Interviewer: What surface of the target does the binder cover?

Designer: A patch of helices, strands and connecting loops on an FMN-binding negative transcriptional regulator from Paenibacillaceae. All structures and binding effects here are inferred by computation, not observed.

Interviewer: The target's sequence is: MYVPKAYQMKDWEMILEFIEQNSFGILISNSNTLTATHLPFLVKTNGNEIYLYSHMAKANPQWKELSGEALIIFNGPQSYITPTWYAEKEVPTWDYVTAHLYGEFQLVPDTDEILDILNRTINNYEAESSNAWKMNEVSEEYINQLLKRIVGFRIRVTHWEAAWKLHQDYSLETKNNVIRALELRGDDNSKQLAELMKKVNGINSASI

The starting design, a 74-residue minibinder, is: SILSRIKRSLDYKAENKGYIPSDEFIEFLRRYLSELSPSEVEEAKRIIREALEKYRGTGGFTEKDIEFLEDWAR

Backbone model:
């Protein structure tokens, strides 16, 4: 990924928080063919090692053909930014947040671990529900049939790069104007960008 | 149950053939087998023998897998 120095995000804790909030990623491989699969990922750390866990349909040929390095893309909020908000005379641009994680693909051999991945994924997305769905609401036989149709896997992350393009190289006046305009627009995507702009640019913000 | 987890693990390994590393499979299967009560050991042996027969000639188990499974179920 090409990332101008002004937009490089190197703080792993910020990237980790971003991935956890934007966990539906894209698994890309280029062994025999260029292939991409959209999947939810769980991040786990073990000492200094970082792992991304997921599962895919067994019928998807990508996991059989994976050799060498895999790429996982996590995308966050993005928006067109009109220069009519600027103090300076400039051209339009897009602000965006993304992370590229590179690593080694490994199948997960232990079906108990695959079930743990599934349960943790479900729990993450059910966390706000007063009537949260749980895996024990279906039979063990159903779970066993499900496991026959999927493969569980992990990516051992070897390196990563991230782009936070959030007007870091603009004047303080223009940064404040863009933040204010995004907050006024009020859709979720604009609000998320405004919060990230405040954070990365060191601008005091209200609690979210 | 531990017996159903053993059966599931055998099927999963064999149906994914050479993509599951034998050393990792044998390692976690040893852990499951160590959790068996004495009354469960003979049923576990039967489950293993059935898996060896079910996947005979398919390439589901490597030579290393077969050696371990046959030795344990002897």

Each edit is made on the incumbent, the best design so far. Would tyrosine 19 to phenylalanine tighten or loosen the predicted grip?

Designer: Loosen it. This loop residue keeps its ring and loses its hydroxyl. Neither design can be placed reliably on the target, so contacts cannot explain the loss.

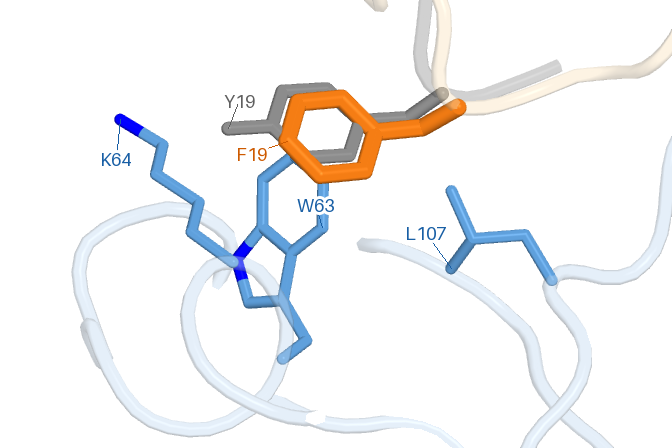
Tyrosine 19 to phenylalanine, with the old side chain gray, the new one orange, and target Trp63, Lys64 and Leu107 blue. Throughout, dashed lines are the polar contacts of just the one model drawn; the text follows the consensus of the predictions, so the two can differ.

Interviewer: Claim: the arginine 31 to glutamate design and the incumbent bind about equally. True or false?

Designer: False; it is predicted to bind worse. The edit reverses a charge on helix 2, but with both placements uncertain, I cannot name a lost partner.

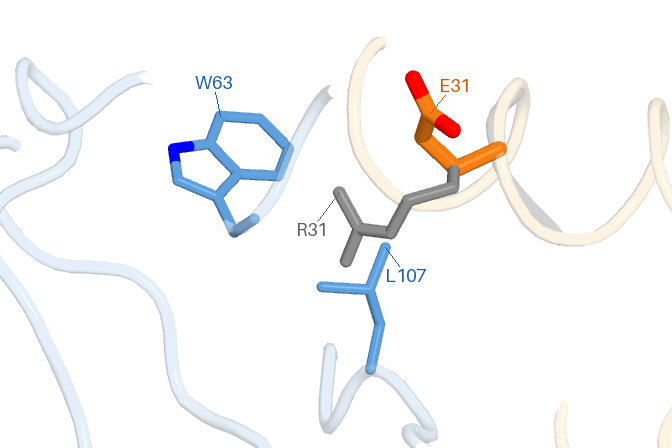
Arginine 31 to glutamate, with the old binder laid onto the new pose, near target Trp63 and Leu107.

Interviewer: If the serine 4 to lysine design were built, would it beat the incumbent?

Designer: Probably not; it is expected to fall short. A small polar residue on helix 1 becomes long and positive, with no dependable structure to show why that hurts.

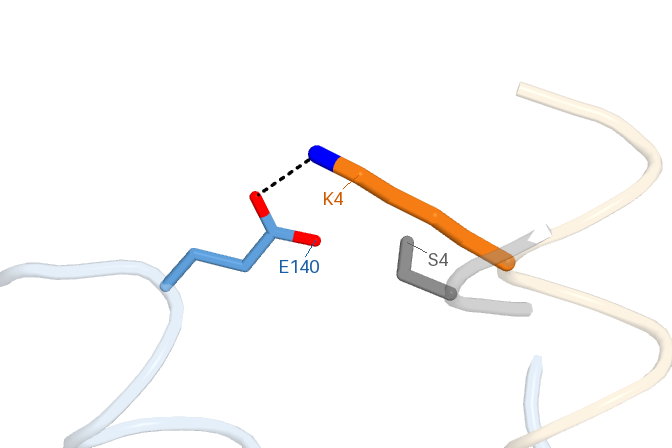
Serine 4 to lysine, near target Glu140.

Interviewer: Is asparagine 16 to tryptophan an upgrade or a downgrade?

Designer: A predicted downgrade. The double ring may be too bulky for this spot on helix 1, though neither design docks clearly enough to tell.

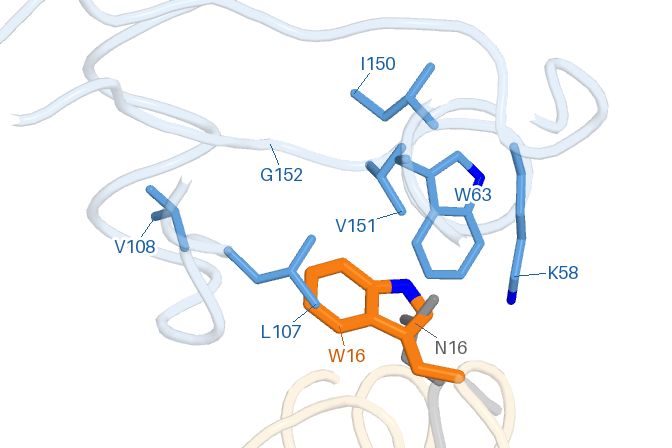
Asparagine 16 to tryptophan, with target residues including Lys58, Trp63 and Val151.

Interviewer: Would glutamate 67 to arginine tighten or loosen the grip?

Designer: Neither, the prediction suggests. This charge reversal on helix 4 leaves the binder's placement unresolved, and the starting design remains the incumbent.

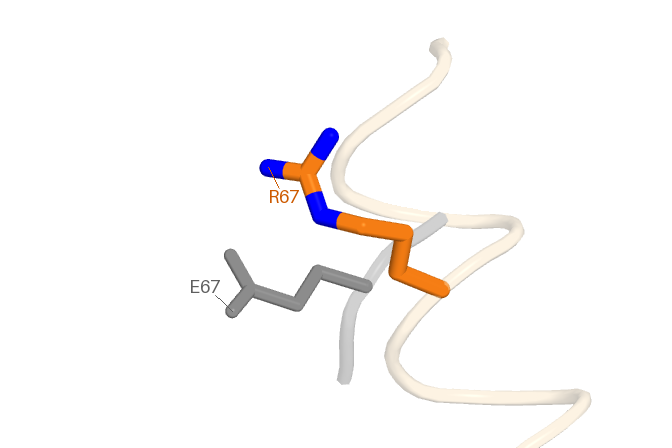
Glutamate 67 to arginine, with no target residue close enough to draw.

Interviewer: Claim: phenylalanine 28 to lysine leaves binding about the same. True or false?

Designer: False; computed binding is worse. An aromatic residue on helix 2 becomes charged. The position may prefer something nonpolar, but there are no trustworthy contacts to confirm that.

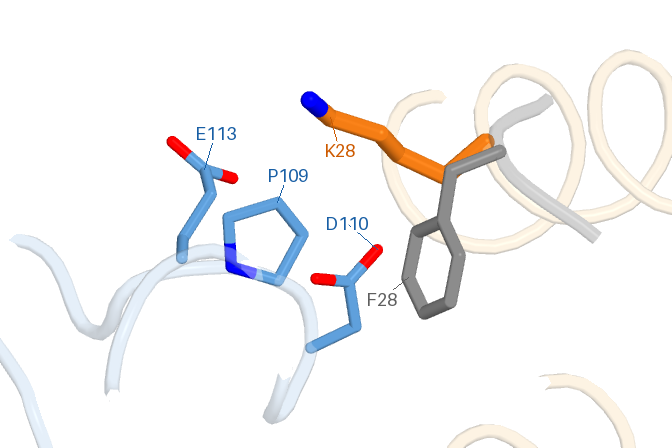
Phenylalanine 28 to lysine, near target Pro109, Asp110 and Glu113.

Interviewer: Would a design with phenylalanine 28 to isoleucine beat the incumbent?

Designer: Most likely, yes, by prediction. The binder now takes a well-defined position, with its Ile28 resting against target Pro109 and Asp110. Since isoleucine outdoes both phenylalanine and lysine, I infer that this target loop suits a compact hydrophobic side chain. The edit carries forward.

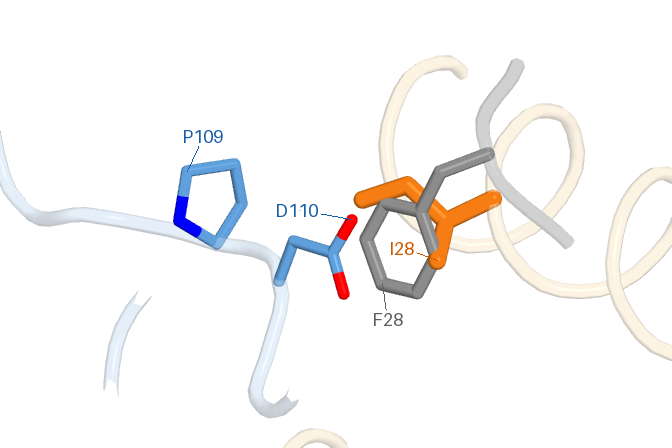
Phenylalanine 28 to isoleucine, near target Pro109 and Asp110.

Interviewer: Is tyrosine 19 to lysine an upgrade or a downgrade?

Designer: A downgrade, as modelled. The tyrosine lies against target Trp63 and Lys64. Lysine hydrogen-bonds to the Lys64 backbone and reaches target Leu107, but leaves Trp63, which binder Asn16 now meets. With phenylalanine also falling short, both ring and hydroxyl may matter.

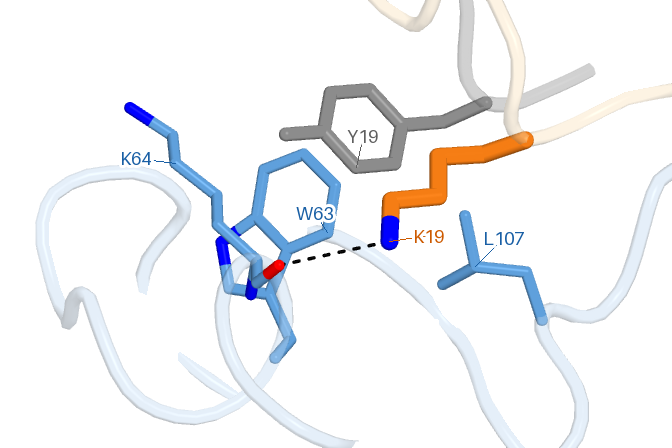
Tyrosine 19 to lysine, near target Trp63, Lys64 and Leu107.

Interviewer: Would tyrosine 12 to serine tighten or loosen the predicted grip?

Designer: Loosen it greatly. From helix 1, the tyrosine nestles against target Pro109, Thr111 and Ile114 and hydrogen-bonds to the backbone of Val108. Serine is presumably too short to do either job, and the binder no longer has a clear placement.

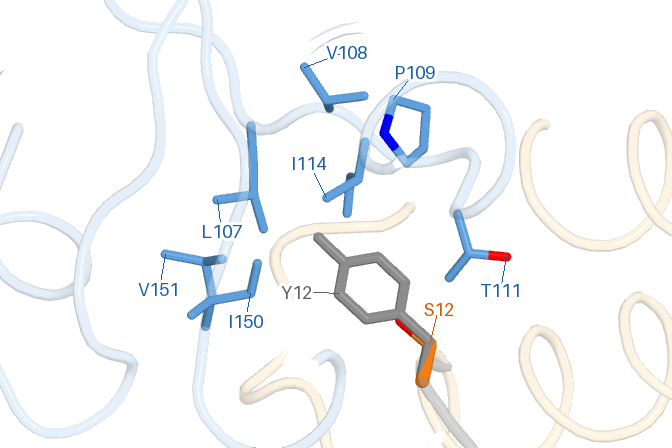
Tyrosine 12 to serine, laid onto the earlier pose, near target Val108, Pro109, Thr111 and Ile114.

Interviewer: Claim: the arginine 8 to leucine design and the incumbent bind about equally. True or false?

Designer: True, as computed. This helix 1 arginine forms salt bridges with target Asp112 and Glu140 and a hydrogen bond with Asn144. Leucine instead leans on target Thr111 and Leu147, so nonpolar contact may offset the lost polar bonds. The incumbent keeps arginine.

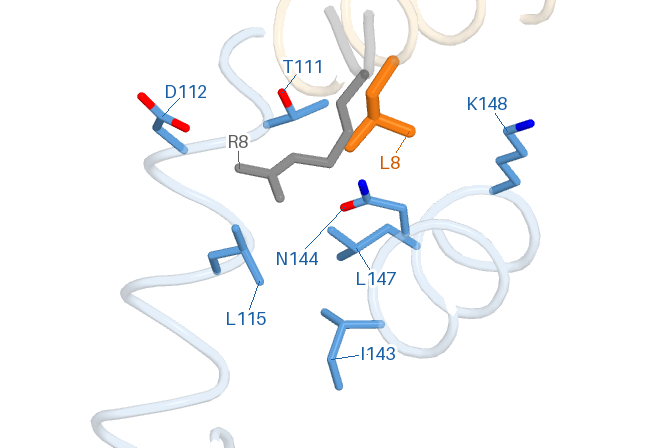
Arginine 8 to leucine, near target Thr111, Asp112, Asn144 and Leu147.

Interviewer: If built, would the tyrosine 12 to arginine design beat the incumbent?

Designer: Probably not; it is predicted to fall far short. The tyrosine's packing and backbone bond again give way to an uncertain placement. Neither serine's hydroxyl nor arginine's length substitutes, which suggests that the site needs a rigid ring with a polar tip.

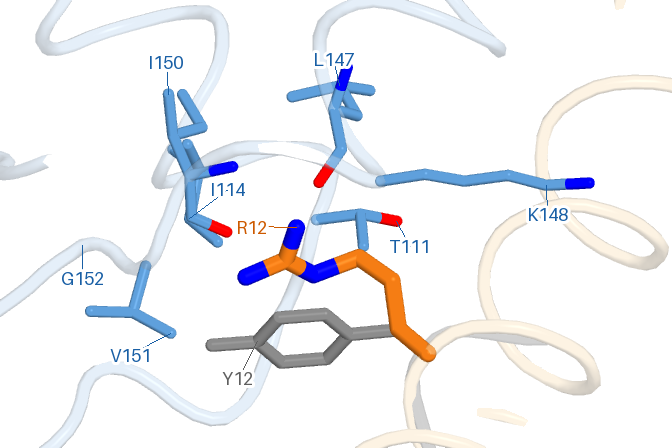
Tyrosine 12 to arginine, laid onto the earlier pose, near target Thr111, Ile114 and Gly152.

Interviewer: Is arginine 56 to lysine an upgrade or a downgrade?

Designer: Neither; a sideways move in predicted binding. This loop position stays positive and has no lasting contact with the target in either form, so the tie is unsurprising. The incumbent stands.

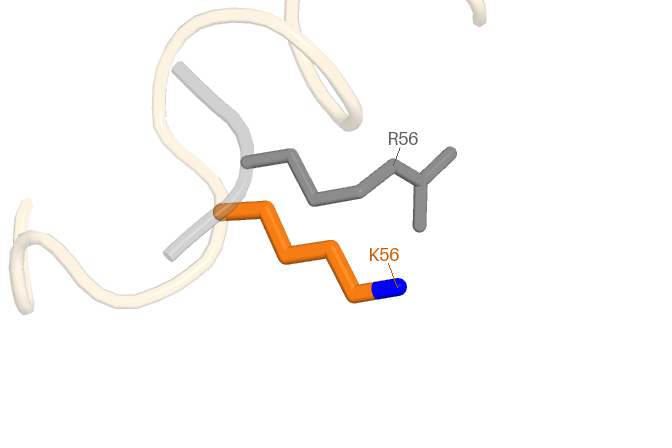
Arginine 56 to lysine, with no target residue close enough to draw.

Interviewer: Would glutamate 15 to leucine tighten or loosen the modelled grip?

Designer: Neither, likely. This helix 1 residue hydrogen-bonds to target Lys58 through its backbone, which leucine also does. Leucine adds contact with target Lys148, and binder Tyr12 gains a bond to the backbone of target Gly152. The contacts don't explain why that brings no clear benefit. Glutamate stays.

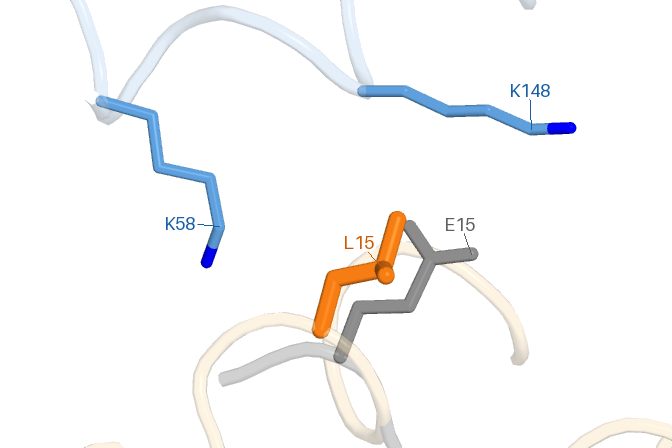
Glutamate 15 to leucine, near target Lys58 and Lys148.

Interviewer: Claim: serine 9 to asparagine leaves binding about the same. True or false?

Designer: False; it is predicted to bind better. The serine, on helix 1, only grazes target Thr111. Asparagine settles against it and hydrogen-bonds to both its backbone and its side chain, probably because the amide reaches farther. Binder Arg8 also engages Thr111, and binder Lys7 and Lys54 no longer sit near the like charge of target Lys148. This becomes the incumbent.

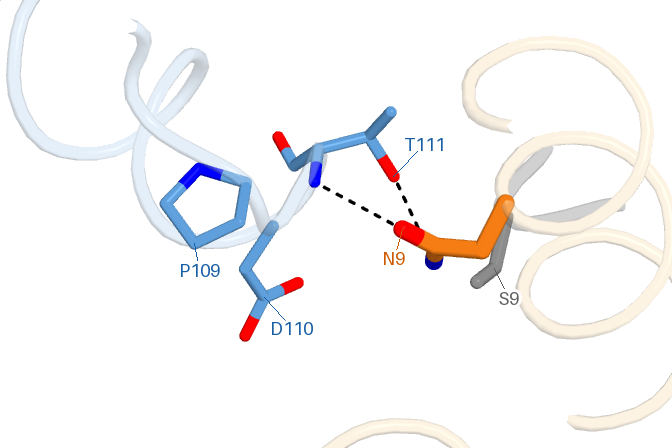
Serine 9 to asparagine, near target Pro109, Asp110 and Thr111.

Interviewer: Assuming the arginine 8 to tyrosine design were built, would it beat the incumbent?

Designer: Probably not; expected binding is far worse. Arginine now pairs with target Asp112, hydrogen-bonds to Thr111 and Asn144, and lies along Leu147. With tyrosine, no reliable arrangement emerges. Since leucine is tolerated in an earlier design, the ring's shape is a likelier problem than the lost charge.

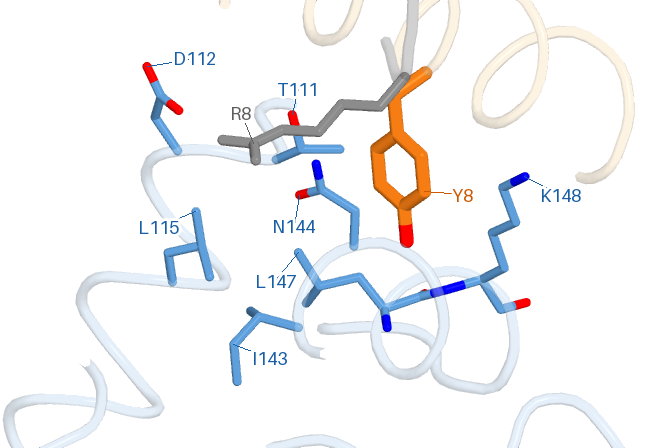
Arginine 8 to tyrosine, near target Thr111, Asp112, Asn144 and Leu147.

Interviewer: Is asparagine 16 to leucine an upgrade or a downgrade?

Designer: A large predicted upgrade. Asparagine merely brushes target Lys58, Trp63 and Val151, whereas leucine fits against them, and binder Tyr12 gains a hydrogen bond to the backbone of target Gly152. An indole ring, a valine and a lysine's carbon chain offer a greasy surface. Given tryptophan's earlier loss, it seems to favor a medium-sized hydrophobic partner. Leucine carries forward.

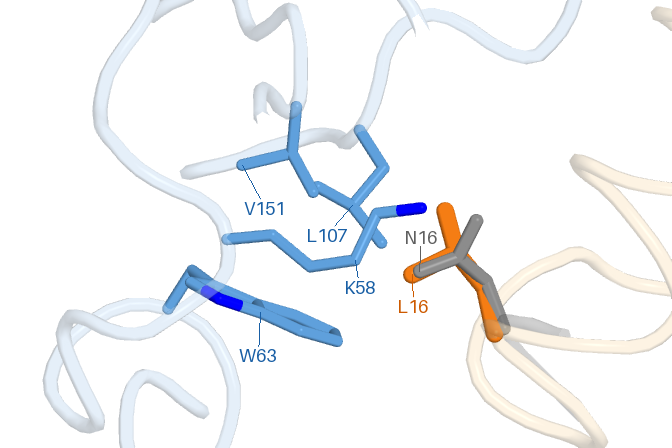
Asparagine 16 to leucine, near target Lys58, Trp63, Leu107 and Val151.

Interviewer: Would serine 4 to arginine tighten or loosen the grip?

Designer: Loosen it, by prediction. Serine's hydrogen bond to target Asn144 is traded for a salt bridge with target Glu140, while the backbone of binder Ser1 loses its bond to that glutamate. Lysine also falls short here, so a long positive side chain may disturb more than it adds.

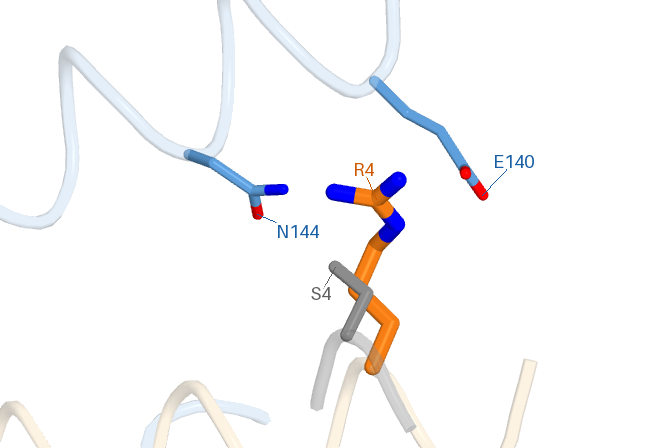
Serine 4 to arginine, near target Glu140 and Asn144.

Interviewer: Claim: the tyrosine 32 to lysine design and the incumbent bind about equally. True or false?

Designer: False; computed binding is better. On helix 2, tyrosine's hydrogen bonds to target Asp110 and Asp112 become salt bridges, and a positive charge plausibly suits that acidic pair. Binder Arg5 also settles against Asp112, binder Asn9 bonds to the backbone of target Pro109, and binder Ser4 switches from target Asn144 to Glu140. The edit is kept.

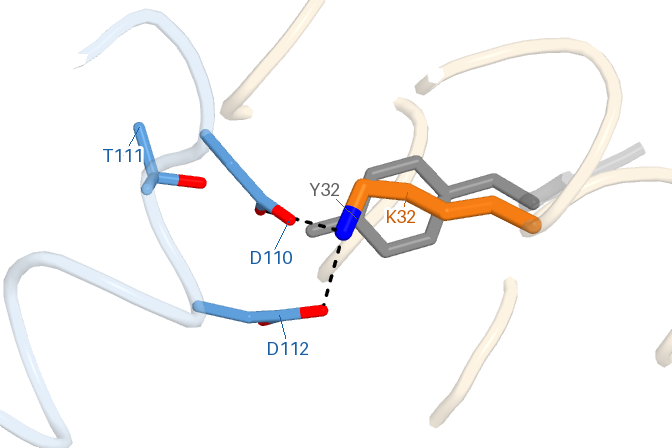
Tyrosine 32 to lysine, near target Asp110, Thr111 and Asp112.

Interviewer: Which design ranks best overall?

Designer: The one combining Asn9, Leu16, Ile28 and Lys32. It has a confidently modelled interface and is predicted to bind far better than the start. Its sequence is: SILSRIKRNLDYKAELKGYIPSDEFIEILRRKLSELSPSEVEEAKRIIREALEKYRGTGGFTEKDIEFLEDWAR

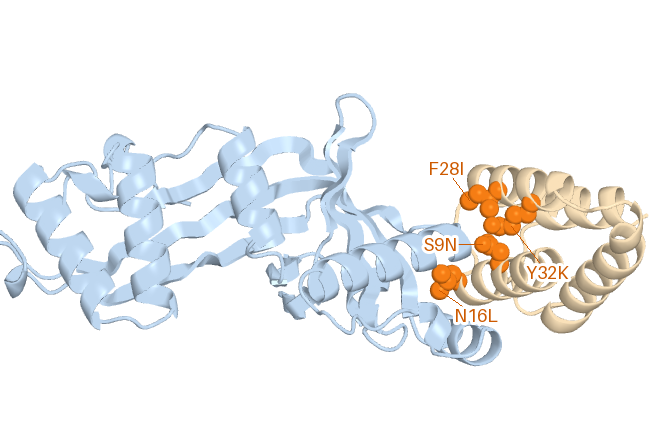
The final complex, with the target pale blue, the binder pale orange, and side chains that differ from the start as orange spheres.

Interviewer: What does this target want from a binder?

Designer: On helix 1, the predictions favor tyrosine at 12, combining packing with bonds to the target's backbone, and leucine at 16 against target Trp63 and Val151. They favor asparagine at 9 for target Thr111, arginine or leucine at 8, and a small serine at 4. In the following loop, tyrosine at 19 covers target Trp63 and Lys64. On helix 2, they favor compact isoleucine at 28 against target Pro109, with positive side chains at 31 and 32 facing the acidic patch of target Asp110 and Asp112.

They disfavor replacing the binder's Tyr12 or Tyr19, placing bulky rings at 8, 16 or 28, putting long positive side chains at 4 or 28, and making 31 negative.